# Minibinder contacts with the strand edge and helical face of a DUF4911 protein

The target is a DUF4911 domain-containing protein from Desulfobulbaceae, possibly just one domain of it, and the binder has 73 residues.

Target sequence: MKPNLNTLDQLFLRISEEKFHYLKSILEGYDNFGVLTSCPEKHGVVVLRFSPGLKKEILELLGSLSEVLKKH

Starting binder: QNFIPIMPQPKGGKSPYEQYKPGQSVEEFAREWYKEVMKMYDEVGLLKKYSKKKKKEMFDAILEMSKEIKAQQ

Computed backbone of the complex, before any changes:
């Protein structure tokens, strides 16, 4: 039994609103990297859920994309 | 320069971008956030890869976003 799937890590990100689907597509292109959801009541805030074992890789990816994702 | 504001999940489950404490100054909020980010990078072994210049840029970005969040209250 592997209960770890119920305790995924979360990061909150402030990104450009038009880049949501771009980031989502990138994450879906990697095997099991994470799930991105938006907060419709808080413009530009998204929640990234991912396995704790991937936190380093997630942070590295976000760092590499930061200029593209950054709001103006 | 190129750091999107990233915050780990806060205890209590609310968006960290909107959770100033009563009476908390912008500088205090920014320092708390920065400390949590540095801790997160350190725990995964990435902090040692960042120069002092990069860490300062990360703080400056957090401070600027902290000001924007405060102004929206």
């Amino acid at each position: 039994m592997k209960p770890n799937l119920n305790t995924l890590d979360q990061l909150f990100l402030r990104i450009s609103e038009e880049k949501f689907h771009y980031l989502k597509s990138i994450l879906e292109g990697y095997d099991n990297f994470g799930v991105l959801t938006s907060c419709p009541e808080k413009h530009g805030v998204v929640v990234l859920r991912f396995s704790p074992g991937l936190k380093k890789e997630i942070l590295e990816l976000l760092g590499s994309l930061s200029e593209v994702l950054k709001k103006h | 320069q190129n750091f999107i504001p990233i915050m780990p999940q806060p205890k209590g489950g609310k968006s960290p971008y909107e959770q100033y404490k009563p009476g908390q100054s912008v500088e205090e909020f920014a320092r708390e956030w920065y400390k949590e980010v540095m801790k997160m990078y350190d725990e995964v072994g990435l902090l040692k890869k960042y120069s002092k210049k990069k860490k300062k840029e990360m703080f400056d970005a957090i401070l600027e976003m902290s000001k924007e969040i405060k102004a929206q209250q």

The site combines a strand, running from target Asp9 to Arg14, with a helical face that includes target Lys55, Lys56, Leu59, Glu60 and Ser66. All structures and binding effects here are computed predictions, not experimental findings. Every change is in the binder, and each candidate is compared with its parent, the best design so far.

## The helical face and the N-terminal segment

In silico, Lys14→Ser with Val44→Asp should leave affinity about the same. Lys14 only grazes target Phe12, and serine makes no lasting contact. Asp44 still meets target Lys55 but trades Lys56 for Leu59 as the binder repositions. The starting design remains the parent.

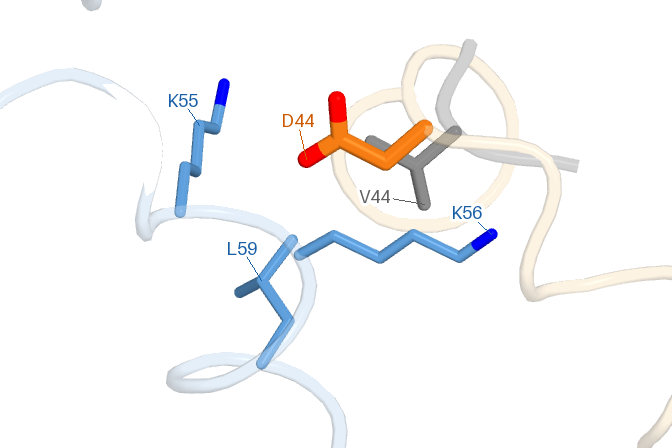
Val44→Asp beside target Lys55, Lys56 and Leu59, with the old side chain gray, the new one orange and target residues blue. Throughout, dashed lines are the polar contacts of just the one model drawn; some don't hold up in repeat predictions, and the text doesn't count them.

The model suggests that Phe3→Val with Pro8→Ala lowers affinity, though it cannot place this candidate reliably. In the parent, Phe3 brushes target Ser66, and Pro8 lies lightly against target Gln10, Leu11 and Phe12. Proline may help by restraining the binder's strand.

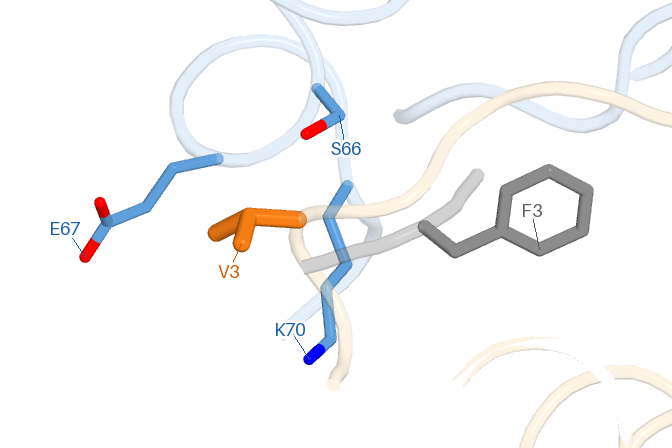
Phe3→Val, overlaid on the parent's pose, near target Ser66, Glu67 and Lys70.

For Asn2→Gln with Leu46→Ala, predicted binding is on par with the parent's. Position 2 loses its backbone hydrogen bond to target Ser66, while Ala46 keeps target Glu60 but no longer reaches Lys56 or Leu59. The binder settles differently, with new contacts from Ile4 and Met7 that may compensate. Neither change is kept.

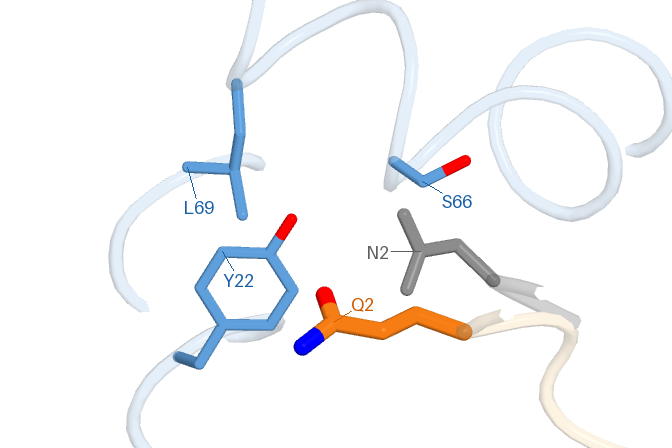
Asn2→Gln, with the parent overlaid on the new pose, near target Tyr22, Ser66 and Leu69.

According to the structural model, Phe3→Asn with Ile62→Thr increases binding. Asn3 skims target Ser66 as phenylalanine does, and position 62 makes no steady contact in either form. Elsewhere, binder Tyr17 gains target Lys42 and binder Glu68 gains target Arg14, suggesting an indirect effect. This candidate becomes the parent.

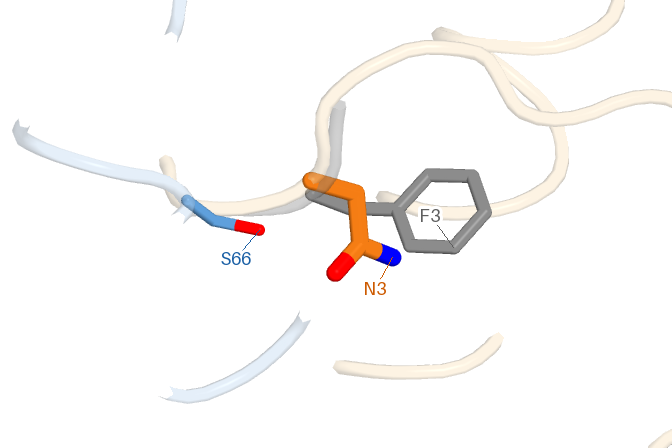
Phe3→Asn beside target Ser66.

## The strand surface and flanking loops

Bearing Met38→Leu and Met65→Phe, the binder is predicted to bind more strongly. Position 38 stays off the interface. Met65 touches target Val45, whereas Phe65 also lies against target Arg14. A broad ring plausibly covers the valine and the arginine's hydrocarbon stem better, although Leu38 may contribute. Both changes are carried forward.

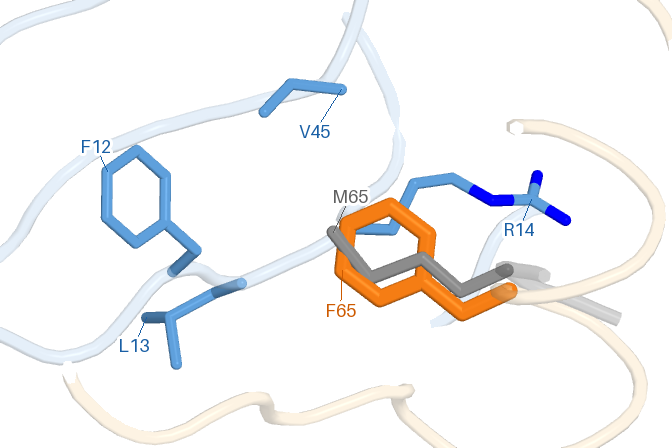
Met65→Phe among target Phe12, Leu13, Arg14 and Val45.

In silico, Leu46→Asn with Gln72→Met should lower affinity. Asn46 replaces leucine's packing against target Lys56 and Glu60 with a hydrogen bond to Lys56, and Met72 meets target Lys42 more fully. Binder Met40 also loses target Leu11, so the new contacts may not repay the lost nonpolar ones.

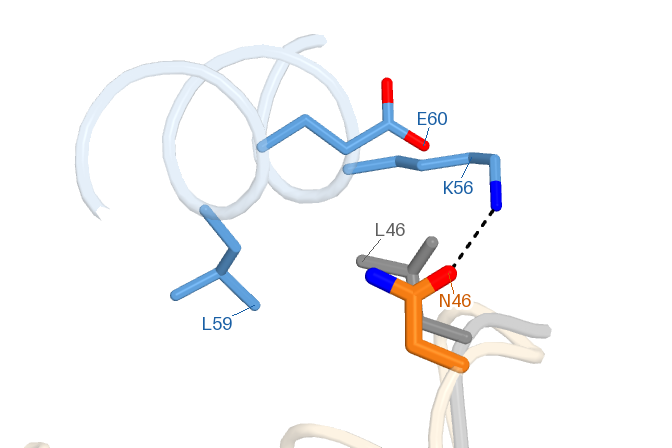
Leu46→Asn near target Lys56, Leu59 and Glu60.

The model suggests that Met7→Ala with Glu32→Ile leaves affinity lower than before. Ala7 preserves the backbone hydrogen bond to target Phe12, and position 32 stays out of contact. Alanine's weaker preference for strands could matter, but the contacts offer no clear explanation.

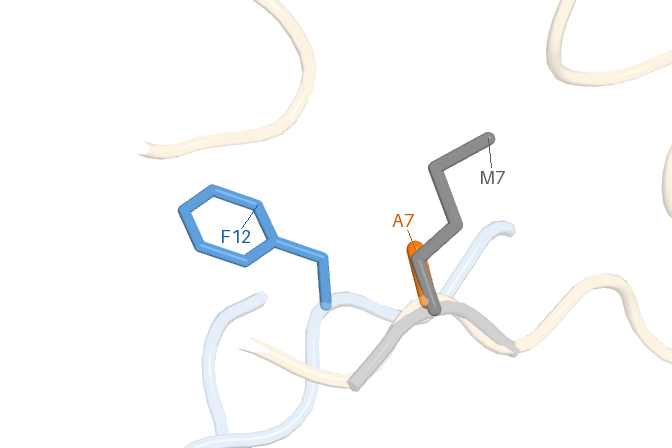
Met7→Ala beside target Phe12.

With Pro16→Met and Tyr41→Phe, predicted binding is much weaker, and no dependable arrangement emerges. In the parent, Pro16 rests on target Phe12 and Tyr41 on target Leu59. The changes remove a rigid loop residue and a hydroxyl, and this pair alone cannot separate their effects.

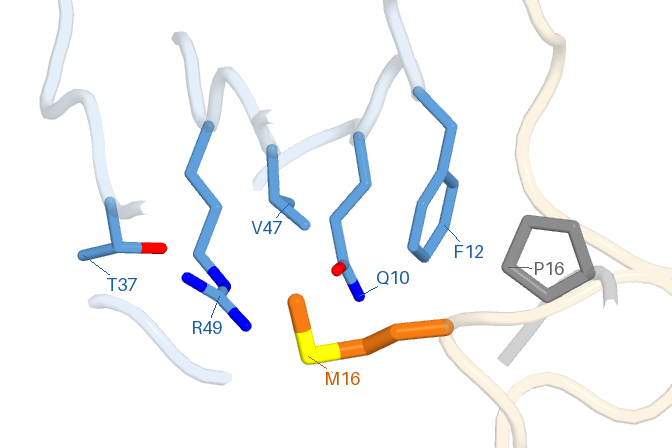
Pro16→Met, overlaid on the parent's pose, near target Gln10, Phe12, Thr37, Val47 and Arg49.

According to the structural model, Tyr17→Val with Val44→Gln greatly decreases binding. Val17 still touches target Lys42, and Gln44 adds target Leu59 to Lys55 and Lys56. The binder moves, however, and its Ile4, Gln9 and Pro10 lose packing contacts. Either the smaller residue at 17 or the longer one at 44 could disturb the fit.

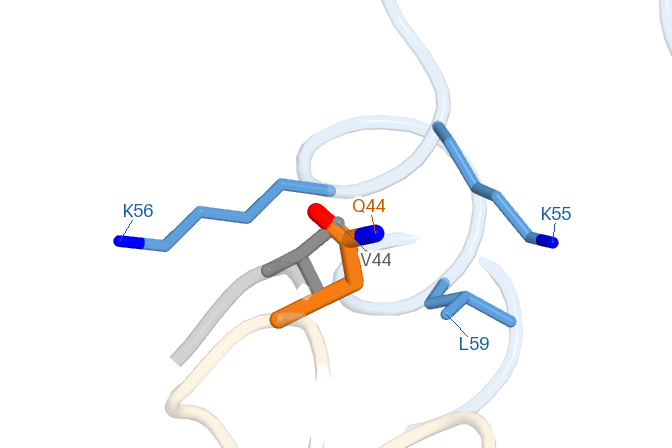
Val44→Gln beside target Lys55, Lys56 and Leu59.

## The binder's helices and the edges of the site

Bearing Glu36→Arg and Lys54→Gln, the binder is expected to bind more strongly. Neither position contacts the target steadily, before or after. Binder Lys11 gains a salt bridge to target Asp9, and Gln9 and Ser15 replace Pro10 against target Phe12, so the benefit appears indirect. This candidate becomes the parent.

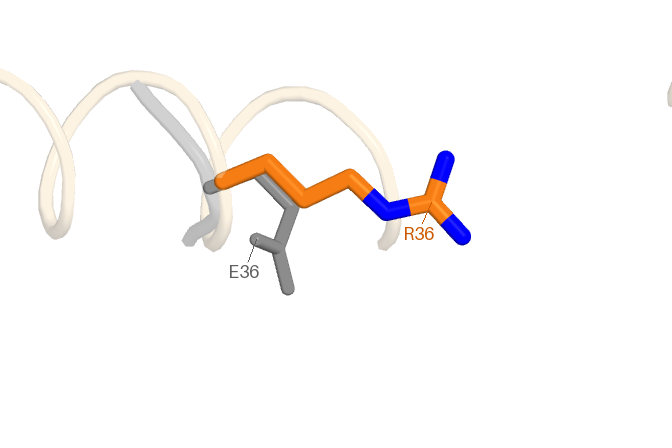
Glu36→Arg, with no target residue close enough to be drawn.

In silico, Asn2→Leu with Ile4→His should lower affinity sharply. Position 2 is only loosely engaged either way. Ile4 lies against target Ser66, Leu69 and Lys70, whereas His4 keeps only Ser66 of these and reaches Ile15. The polar ring may suit this partly nonpolar patch poorly. Binder Tyr17 and Phe65 also lose target Phe12.

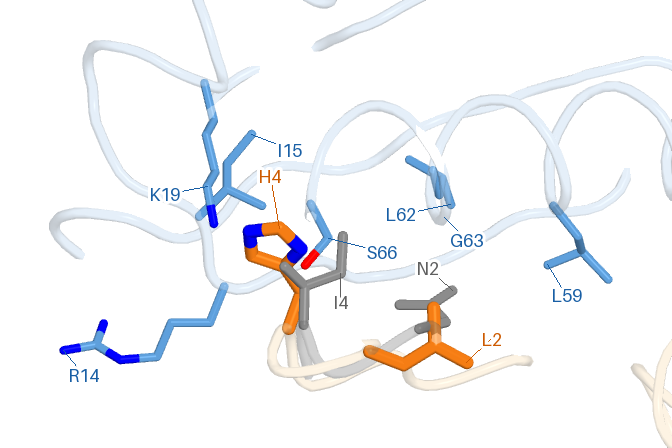
Ile4→His and Asn2→Leu near target Arg14, Ile15, Leu59, Leu62 and Ser66.

The model suggests that Val44→Asp with Phe65→Arg leaves affinity far lower, with the binder's placement uncertain. In this parent, Val44 meets target Lys55 and Lys56, while Phe65 covers target Phe12, Leu13, Arg14 and Val45. Asp44 is tolerated in an earlier candidate, so the likelier cause is Arg65, a positive charge on a largely nonpolar patch beside another arginine.

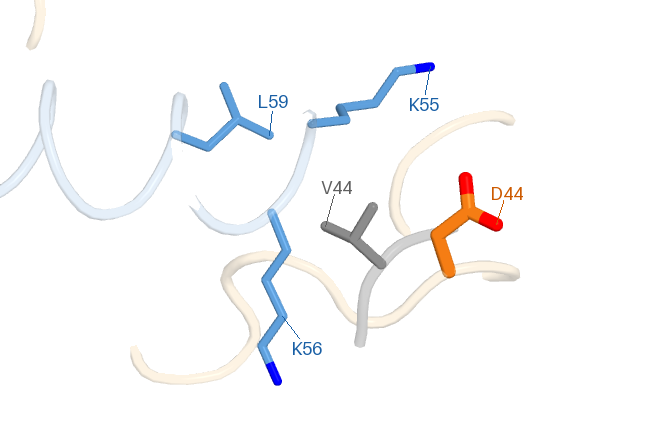
Val44→Asp, overlaid on the parent's pose, near target Lys55, Lys56 and Leu59.

## The loop facing target Lys56 and Glu60

For Leu46→Val with Gln72→Glu, predicted binding is much weaker than the parent's. The shorter Val46 retains target Glu60 but loses Lys56 and Leu59. Glu72 forms a salt bridge with target Lys42, while those from binder Lys11 and Glu43 disappear. Alanine gives up the same packing in an earlier candidate without a net penalty, so reach alone does not explain the result.

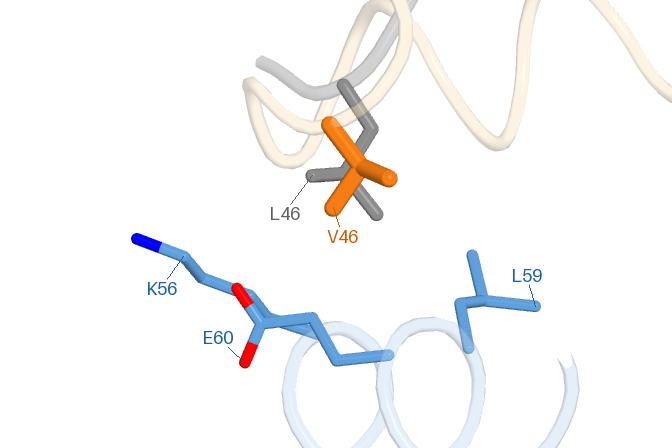
Leu46→Val near target Lys56, Leu59 and Glu60.

According to the structural model, Leu46→Tyr with Lys49→Arg strongly decreases binding. Tyr46 keeps leucine's partners and adds hydrogen bonds to target Glu60 and the Lys56 backbone. Arg49 turns a faint contact with Glu60 into a salt bridge. These richer contacts do not account for the decline.

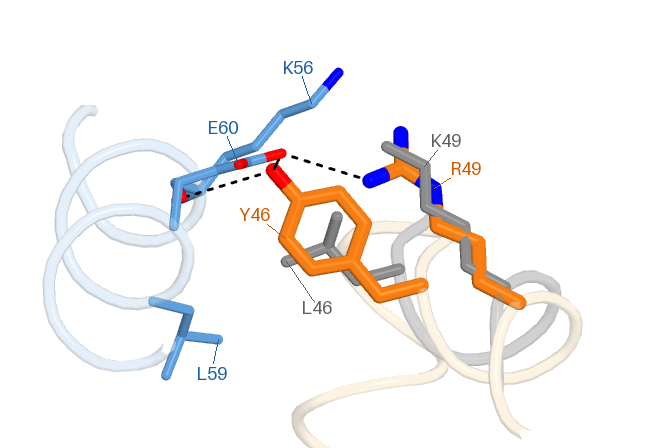
Leu46→Tyr and Lys49→Arg beside target Lys56, Leu59 and Glu60.

Bearing Lys11→Ser and Leu46→Glu, the binder is predicted to bind far less strongly. Ser11 exchanges the salt bridge to target Asp9 for hydrogen bonds to the backbone of target Asn6 and Leu8. Glu46 pairs with target Lys56 but leaves Leu59 and sits near the like-charged Glu60. Both the lost bridge and this repulsion may contribute.

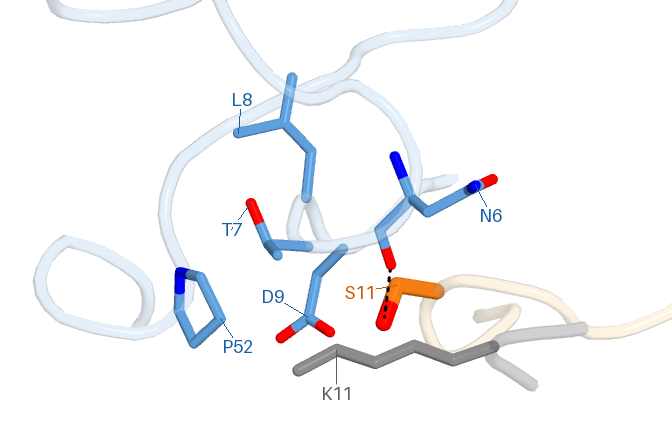
Lys11→Ser near target Asn6, Thr7, Leu8, Asp9 and Pro52.

## The paired strands and their neighbors

In silico, Ile6→Tyr with Tyr41→Phe should leave affinity essentially unaltered, and the parent stays. Tyr6 keeps target Leu11 and Leu13 and extends to Leu62, while Phe41 still rests on target Leu59. The Tyr41 hydroxyl appears dispensable, which points to Pro16→Met as the likelier problem in the earlier pairing.

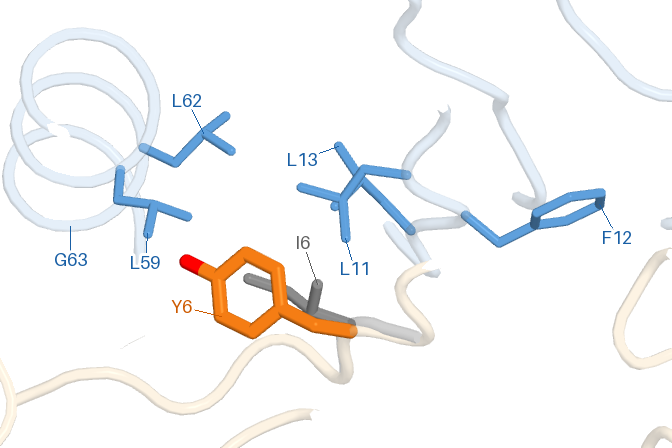
Ile6→Tyr among target Leu11, Phe12, Leu13, Leu59, Leu62 and Gly63.

The model suggests that Pro8→Gln with Gln9→Ile lowers affinity. Gln8 presses more closely on target Leu11. Ile9 keeps the backbone pairing with target Gln10 but cannot make glutamine's side-chain hydrogen bond. The binder also slides, taking Ile4 away from target Ser66, Leu69 and Lys70, perhaps because the proline no longer restrains it.

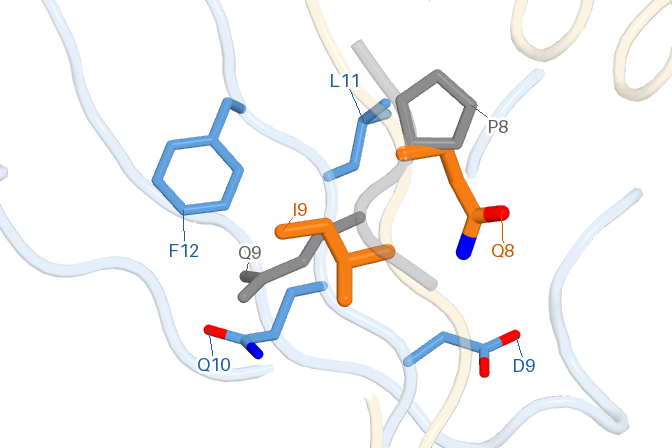
Pro8→Gln and Gln9→Ile along target Asp9, Gln10, Leu11 and Phe12.

With Phe65→Tyr and Glu68→Gly, predicted binding is far weaker, and the model finds no trustworthy placement. Glycine removes the side chain that forms a salt bridge with target Arg14 and may loosen the binder's helix. Tyrosine adds a hydroxyl to the ring that covers target Phe12, Leu13, Arg14 and Val45. Either could be responsible.

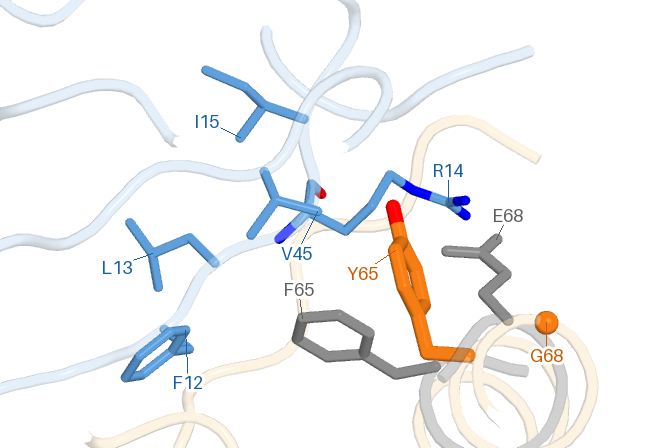
Phe65→Tyr and Glu68→Gly, overlaid on the parent's pose, near target Phe12, Leu13, Arg14, Ile15 and Val45.

According to the structural model, Pro5→Asp with Val44→Gln greatly decreases binding. Asp5 keeps the backbone hydrogen bond to target Arg14 but loses proline's packing against it. Gln44 again reaches target Leu59, and the displaced binder loses its backbone pairing with target Gln10. Both Gln44 candidates move and fare poorly, which implicates glutamine without isolating it.

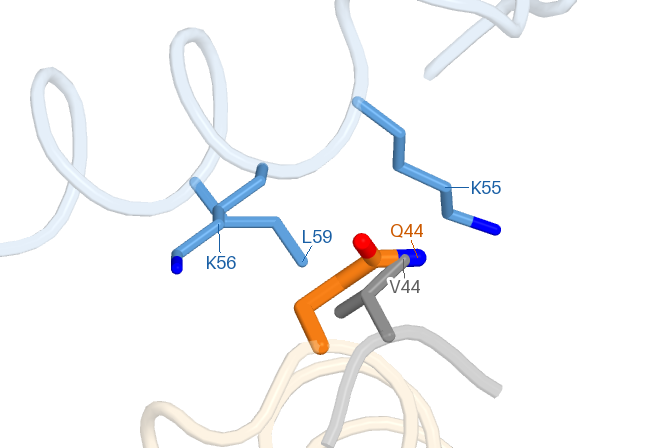
Val44→Gln near target Lys55, Lys56 and Leu59.

## The complete interface

The best design carries Phe3→Asn, Glu36→Arg, Met38→Leu, Lys54→Gln, Ile62→Thr and Met65→Phe. It is predicted to bind far more strongly than the starting design, and its interface is modelled with confidence.

Final binder: QNNIPIMPQPKGGKSPYEQYKPGQSVEEFAREWYKRVLKMYDEVGLLKKYSKKQKKEMFDATLEFSKEIKAQQ

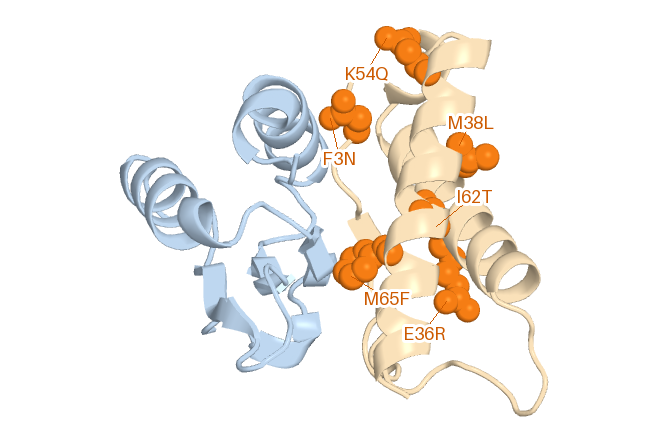
The final complex, with the target pale blue, the binder pale orange and side chains that differ from the start shown as orange spheres.

The predictions favor a binder whose positions 5, 7 and 9 pair their backbones with target Arg14, Phe12 and Gln10. Prolines at 5, 8 and 16, along with Met7 and Gln9, appear worth retaining. The surface around target Phe12 and Val45 suits the rings of binder Tyr17 and Phe65, with Glu68 and Lys11 supplying charges opposite target Arg14 and Asp9.

On the helical face, the predictions favor mostly nonpolar side chains: Ile4 against target Leu69, Met40 and an aromatic residue at 41 against Leu59, and compact Val44 and Leu46 beside Lys56. Position 6 accepts isoleucine or tyrosine against target Leu11 and Leu13, and position 3 can be small and polar.

They disfavor designs with histidine at 4, glutamine at 44, arginine at 65, glycine at 68, or asparagine, valine, tyrosine or glutamate at 46, although each is tested only alongside another change. Added hydrogen bonds and salt bridges do not reliably raise predicted affinity, while positions away from the interface can.